Substitutions in a minibinder against flagellar FliJ

The target is the flagellar protein FliJ from a Betaproteobacteria bacterium.

Target sequence: MEGPRSCWAALEDKAQRRINELQAEIAQAGQLLQTLYASRTRLLTLYQEYRDQLQSRTEQLGMQEAMNQRQFMSQLQTLHHRVEADIERTMAHQTALQDALRDADTERLKMKTLRENAQTAHNKEMARLEQRAMDVLGVQQYNRKAA

Starting binder sequence: MILKEIISRIARQFERLIKVAEKQFKNFEEEANEGGDSEDAEFLKEFFEEIFEEVEEILESIEELLEEIE

Folding the sequences together gives this model.
């Protein structure tokens, strides 16, 4: 009885530590998403401003400079697309972490239930032993009065 | 670990953009020196300086997050 109860409590604690780790990882994924959303917005703004400035001034640029500017715009677009892909990866990872958190909480609840059931079984046995002792005492008292 | 990989890749992409912007900035400096009065080149140079600052700030934010996760 005591060994199985000690085992369930340890398993419950292990599940709780796993829950704590997952919550920290979910928060870190959230922080990364905030940074990626901000980066996406800033990259789009930089691209739009640069495109507008380049269009208003293209006639005064030489051929090589115009090619260099178009290459820079292409790099901004490429980076923006890669940030979008990383947002999708981070969201998928966060969802997987949330699923793992749900599983870890289920495991914690199972270990808690097993610990509580073991305690209840122990309490019932102690109560049965106490009742048998009280029944013996009651019979002795009754016999003495009848006498 | 997946987050560390994502952050590292993003940092490298911003570093590449900084290098491209540096090359464009040097081209504007060379054009201004050779072309004499090039108001459009000077305006784009100032605009690229703003781009440098924005991109460097983004990269610093990403690198700070990488250190927190490690």
């Amino acid at each position: 009885m005591e060994g199985p109860r000690s085992c369930w409590a340890a398993l419950e604690d292990k599940a709780q530590r796993r829950i704590n780790e997952l919550q920290a990882e979910i928060a870190q994924a959230g922080q990364l998403l905030q940074t990626l959303y901000a980066s996406r917005t800033r990259l789009l703004t930089l691209y739009q401003e640069y495109r507008d400035q380049l269009q208003s001034r293209t006639e005064q640029l030489g051929m090589q400079e115009a090619m260099n500017q178009r290459q820079f715009m292409s790099q901004l677009q490429t980076l923006h697309h890669r940030v979008e892909a990383d947002i999708e990866r981070t969201m998928a990872h966060q969802t997987a972490l949330q699923d793992a958190l749900r599983d870890a909480d289920t495991e914690r609840l199972k270990m808690k239930t097993l610990r509580e059931n073991a305690q209840t079984a122990h309490n019932k046995e102690m109560a049965r032993l106490e009742q048998r002792a009280m029944d013996v005492l009651g019979v002795q008292q009754y016999n003495r009065k009848a006498a | 670990m997946i987050l560390k990989e994502i952050i590292s890749r993003i940092a490298r992409q911003f570093e590449r953009l900084i290098k491209v912007a540096e090359k464009q900035f040097k081209n504007f400096e060379e054009e201004a020196n050779e072309g004499g009065d090039s108001e459009d080149a000077e305006f784009l140079k100032e605009f690229f300086e703003e781009i440098f600052e924005e991109v460097e700030e983004i990269l610093e934010s990403i690198e700070e997050l990488l250190e927190e996760i490690e």

All structures and outcomes here were predicted computationally, and none has been tested by experiment.

The first design made the substitution F43->W in the binder's second helix, where phenylalanine lay against target Q53 and R57. Predicted affinity was essentially unchanged. Tryptophan kept both neighbors and hydrogen-bonded to Q53, suggesting that either ring suited the site. The starting binder remained the incumbent.

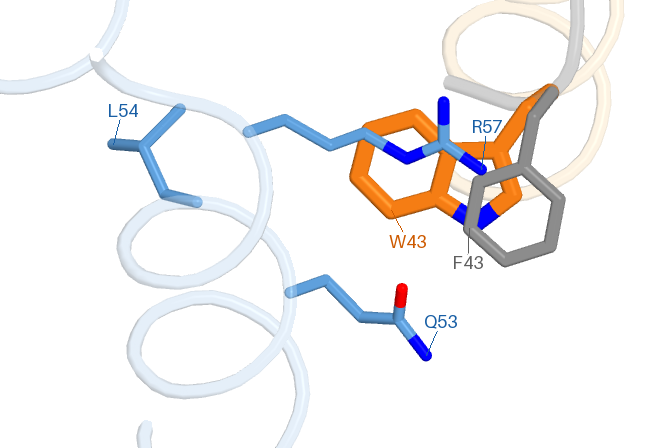
F43->W beside target Q53 and R57, with the old side chain gray, the new one orange and target residues blue. Dashes in these pictures mark polar contacts in a single prediction; the text follows the consensus of the predictions, so the two can differ.

L17->V shortened a first-helix side chain that touched target F72, L76 and L79. This design was predicted to bind more tightly and became the incumbent. Valine retained only L79, but binder L44 gained contact with target L61, and binder I58 with target L43. The smaller residue may have let the helices settle closer.

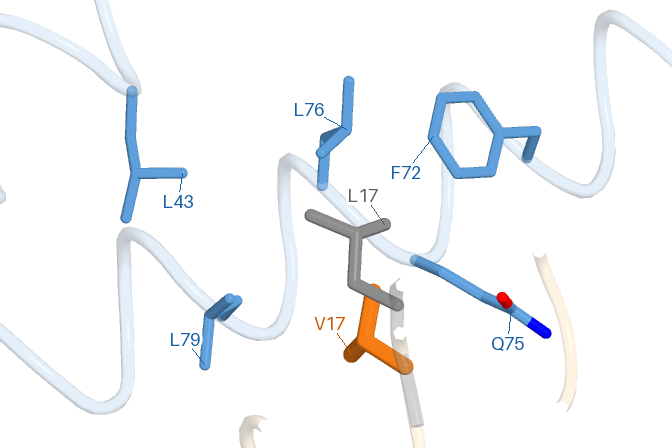
L17->V near target F72, L76 and L79.

Next came E31->P with D40->F. Binder E31 lay against target Q64 and the like-charged E65, while D40 formed a salt bridge with target R57 and a hydrogen bond with Q60. Predicted affinity was lower, and the pair was dropped. No reliable binding arrangement emerged. Proline could have disrupted the helix, and phenylalanine cannot form the salt bridge, but their effects were not separated.

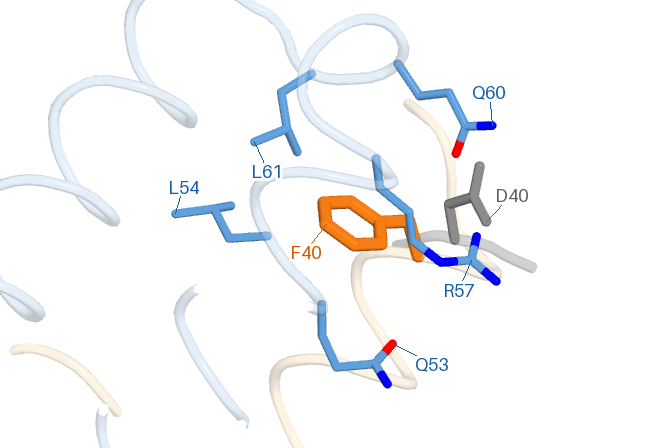
D40->F near target R57 and Q60.

Q24->Y was paired with E68->L. Binder Q24 hydrogen-bonded to the backbone of target N68 and touched F72, and binder E68 hydrogen-bonded to target Q31. The predicted effect was neutral, so the incumbent stayed. Tyrosine rested against N68, Q71 and F72 and hydrogen-bonded to Q71, while leucine found no lasting partner. Gains and losses may have canceled.

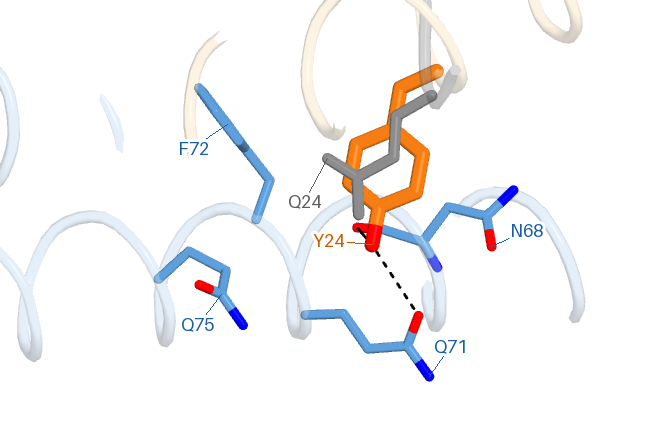
Q24->Y beside target N68, Q71 and F72.

I58->V trimmed a second-helix residue that met target R42 and L43. The design was predicted to bind far more weakly and was discarded. Its placement on the target was uncertain, but valine may have been too short to fill this site.

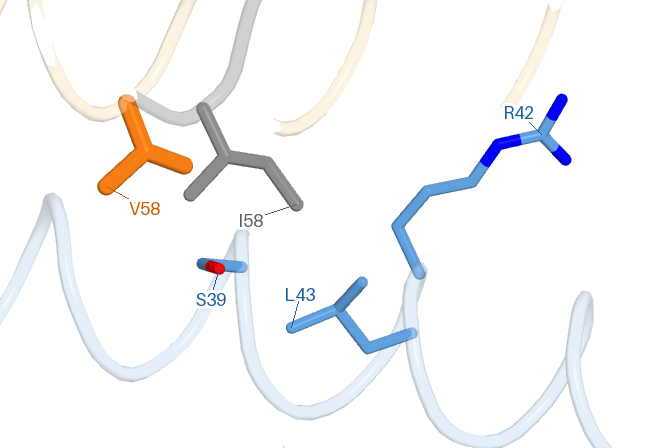
I58->V near target S39, R42 and L43.

I2->F and F47->I were tried together. Binder I2 touched target H93, and F47 lay across target E49, Y50 and Q53. Predicted affinity was much lower, and neither was kept. Without a dependable model of the complex, the loss could reflect crowding at position 2, the missing ring at 47, or both.

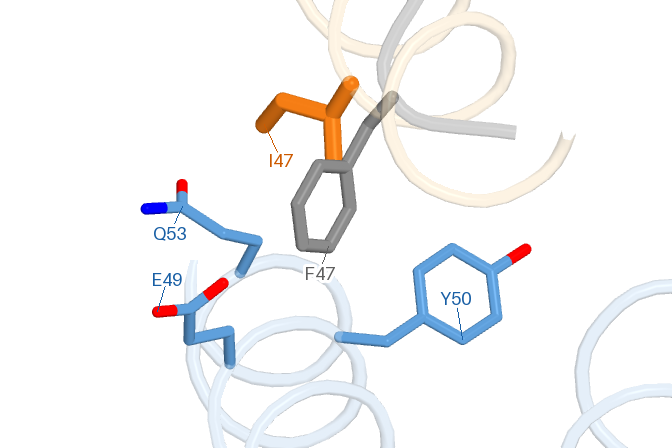
F47->I near target E49, Y50 and Q53.

D40->T replaced the aspartate that paired with target R57 and hydrogen-bonded to Q60. The predicted effect was negative, leaving the incumbent in place. The binder could not be positioned with confidence. Losing the charge pair may have mattered in this particular sequence.

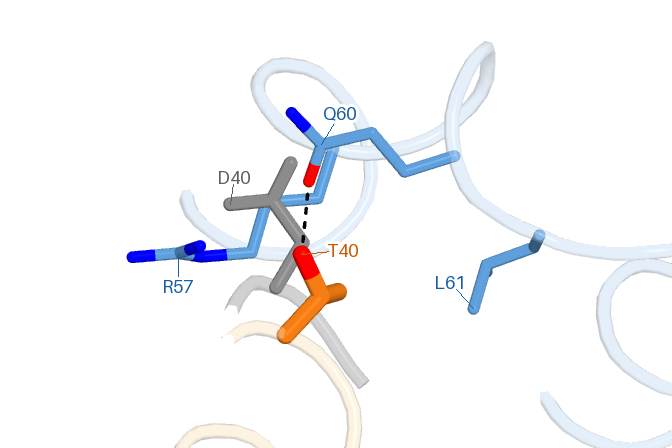
D40->T near target R57, Q60 and L61.

I2->W enlarged the residue touching target H93 near the binder's N-terminus. This design was predicted to bind more weakly and was set aside. Its geometry was unresolved, though a bulky ring may fit poorly here, which would also be consistent with the earlier design containing F2.

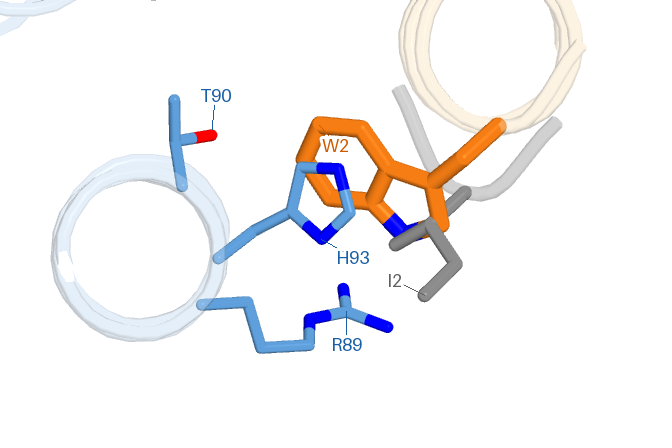
I2->W near target R89, T90 and H93.

I51->L altered a second-helix residue in contact with target Y50 and F72. Predicted affinity was lower, and isoleucine stayed. No trustworthy complex was obtained. Since the two residues are the same size, the position of the branch probably mattered beside these rings.

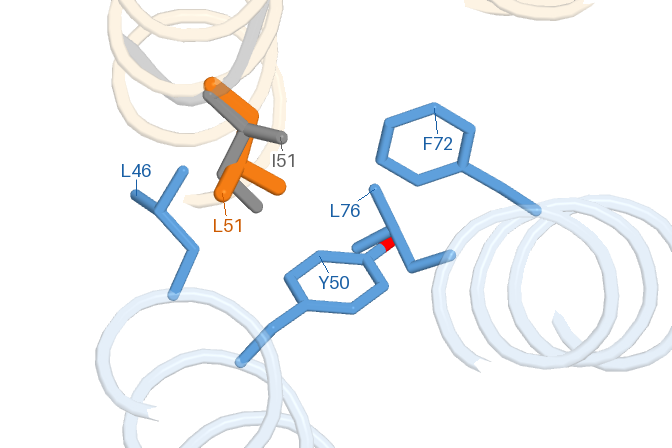
I51->L near target Y50, F72 and L76.

I58->M returned to the isoleucine against target R42 and L43. The predicted effect was positive, and this design became the incumbent. Methionine kept both contacts and reached S39, while binder L65 picked up target T35. A longer, flexible nonpolar chain seemed to fill space that isoleucine, and valine even more so, left open.

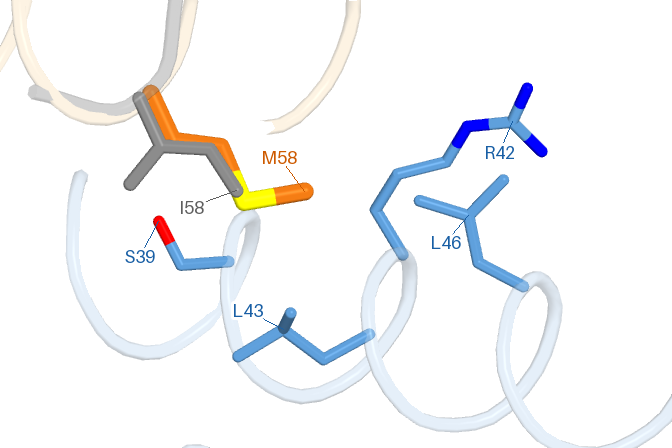
I58->M beside target S39, R42 and L43.

I6->R and F14->Y both changed the first helix. Binder I6 touched target D86 and R89, and F14 sat against target L79 and V83. The pair was predicted to bind far more weakly and was rejected. Arginine only grazed R89 and H93, and may have been repelled by R89. Tyrosine kept the old contacts, added target L36 and hydrogen-bonded to D86.

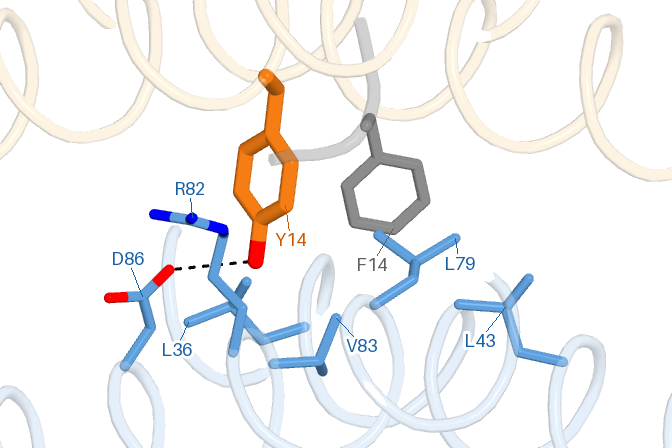
F14->Y among target L36, L79, V83 and D86.

F14->Y was then tried alone, at the same site against target L79 and V83. Predicted affinity was lower, so phenylalanine stayed. Tyrosine touched both residues but made no hydrogen bond, and its hydroxyl was probably costly in these nonpolar surroundings. The larger predicted loss with the pair suggested that I6->R had done additional harm.

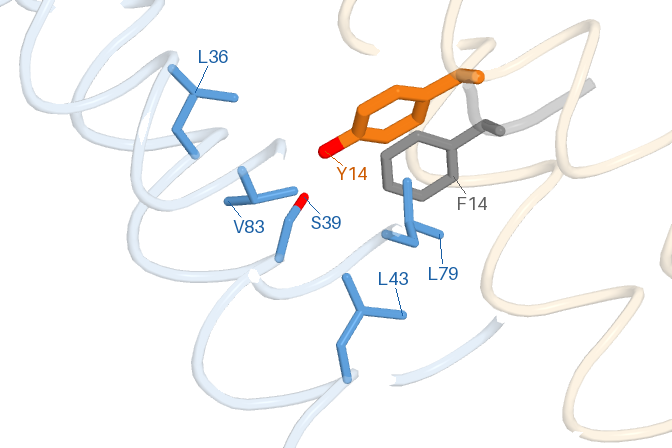
F14->Y beside target L79 and V83.

Q13->A was combined with E68->K. Binder Q13 lay against target R82 and hydrogen-bonded to it, while E68 only brushed target Q31. Predicted affinity was higher, and both substitutions entered the incumbent. Alanine still touched R82, and lysine had no persistent contact. Binder I10 shifted from target L36 and D86 to R82 and V83, and binder F14 gained target L43. Closer packing may have helped, but neither substitution could be credited alone.

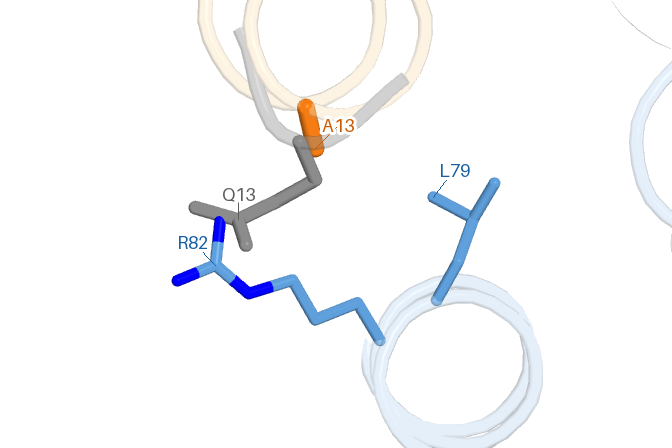
Q13->A near target L79 and R82.

I6->L changed the isoleucine that now touched target L32, D86 and R89. The design was predicted to bind more weakly and was not kept. Leucine retained only R89. As arginine had also made poorer contact here, the site seemed to suit isoleucine's shape.

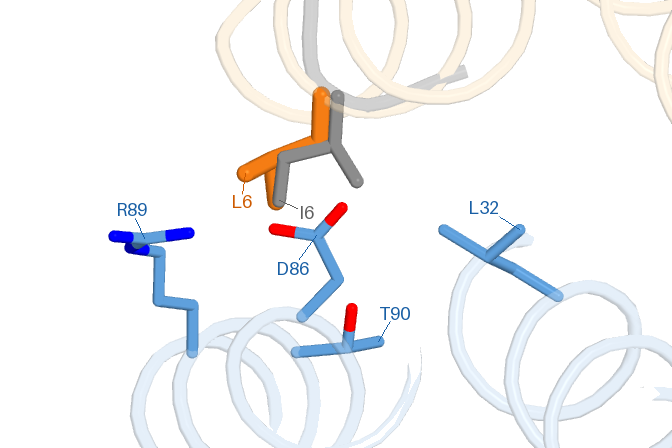
I6->L near target L32, D86 and R89.

M58->E put an acid in place of the methionine against target S39, R42 and L43. The predicted effect was strongly negative, and methionine stayed. Glutamate hydrogen-bonded to S39 and formed a salt bridge with R42 but lost L43, while binder F14 lost target L43 and V83. The polar bonds apparently could not repay the lost hydrophobic packing.

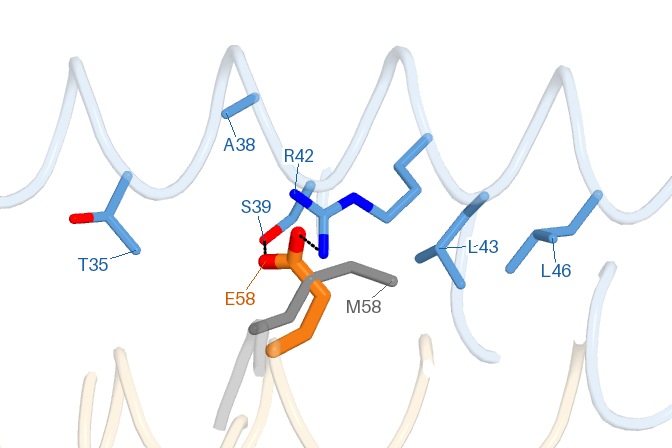
M58->E beside target S39, R42 and L43.

D40->T was tried again in the newer incumbent, where aspartate still paired with target R57. This time predicted affinity was about the same, and aspartate was retained. Threonine made only glancing contact with target Q60 and L61. The salt bridge may have become dispensable as packing improved elsewhere.

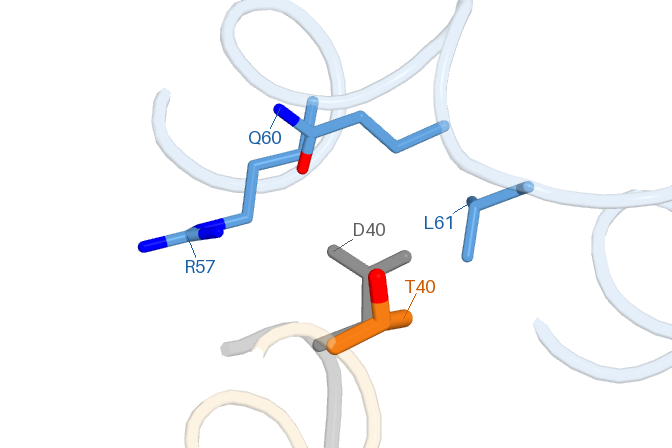
D40->T near target R57, Q60 and L61.

S61->D replaced a second-helix serine that just reached target T35. The design was predicted to bind about as tightly as the incumbent, which stayed. Aspartate formed a salt bridge with target R42, but binder E54 and E57 already paired with that arginine, so another acid probably added little.

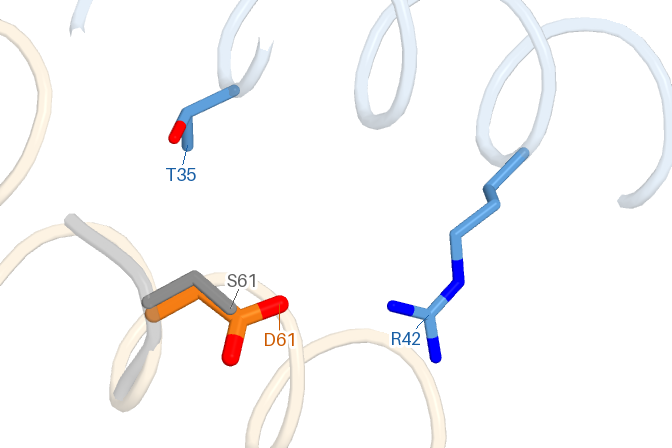
S61->D near target T35 and R42.

L3->K came with the reversal K68->E. Binder L3 nestled against target Q28, A29 and H93, while K68 had no regular partner. Predicted affinity was much lower, and both were discarded. K3 held no stable contact, E68 skimmed target Q28 and Q31, and binder I6 lost target D86 and R89. Removing leucine probably loosened this end of the helix, although the reversal may have contributed.

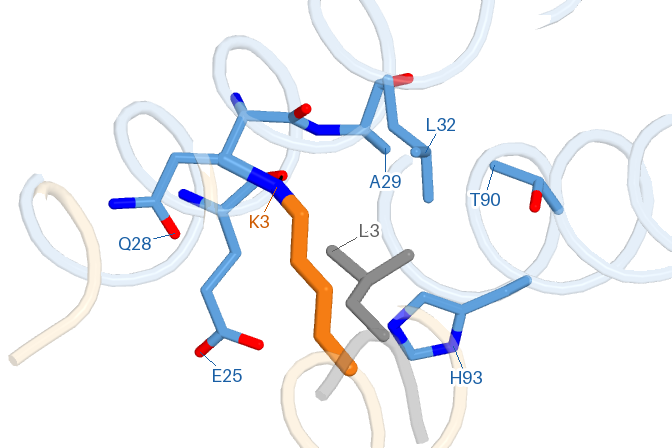
L3->K near target Q28, A29 and H93.

I10->L changed the first-helix residue against target R82 and V83. The predicted effect was negligible, and the incumbent stood. Leucine touched target L36, R82, V83 and D86 only lightly, suggesting that exact shape mattered less here than at position 6.

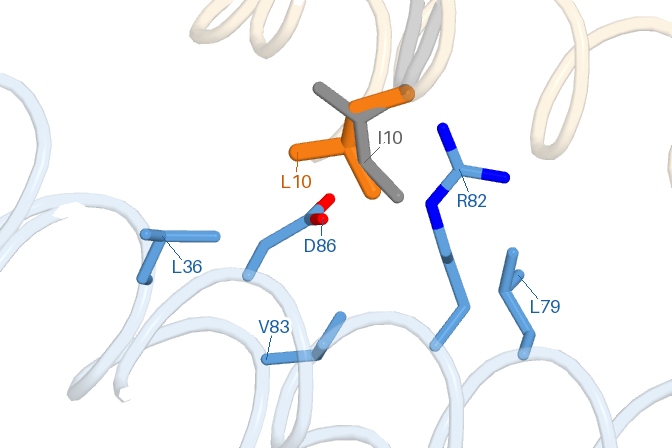
I10->L among target L36, R82, V83 and D86.

The best design carried Q13->A, L17->V, I58->M and E68->K. It was predicted to bind far more tightly than the starting binder, with a confidently modelled interface.

Final binder sequence: MILKEIISRIARAFERVIKVAEKQFKNFEEEANEGGDSEDAEFLKEFFEEIFEEVEEMLESIEELLEKIE

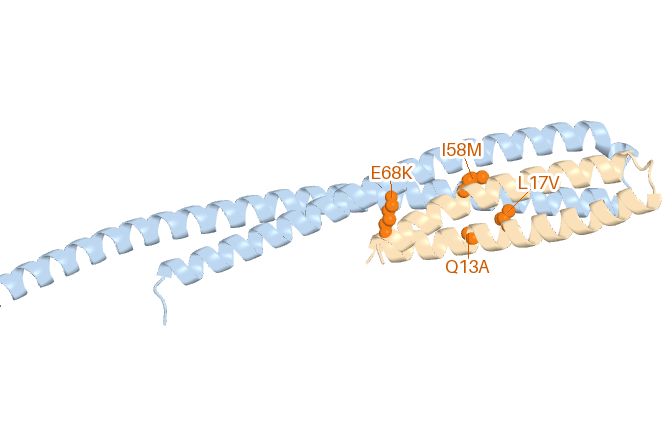
The final complex, with the target pale blue, the binder pale orange and side chains that differ from the start as orange spheres.

The predictions favor two helices that present closely fitted nonpolar side chains to FliJ. On the binder's first helix, that means leucine at 3 against target Q28, A29 and H93, isoleucine at 6 against L32, D86 and R89, and phenylalanine at 14 against L43, L79 and V83. Valine is preferred to leucine at 17, beside target F72 and L79. On the second helix, they favor isoleucine at 51 against target F72 and L76, and methionine at 58 against S39, R42 and L43. Support for L3, F47, A13 and K68 comes only from paired substitutions.

The predictions disfavor a bulky ring at binder position 2, a hydroxyl on the ring at 14, leucine at 6 or 51, and a short or acidic residue at 58. Positions 10 and 43 tolerated similar side chains, and the value of D40 depended on the surrounding sequence. New hydrogen bonds and salt bridges brought no clear predicted gain, so nonpolar packing should not be traded for them.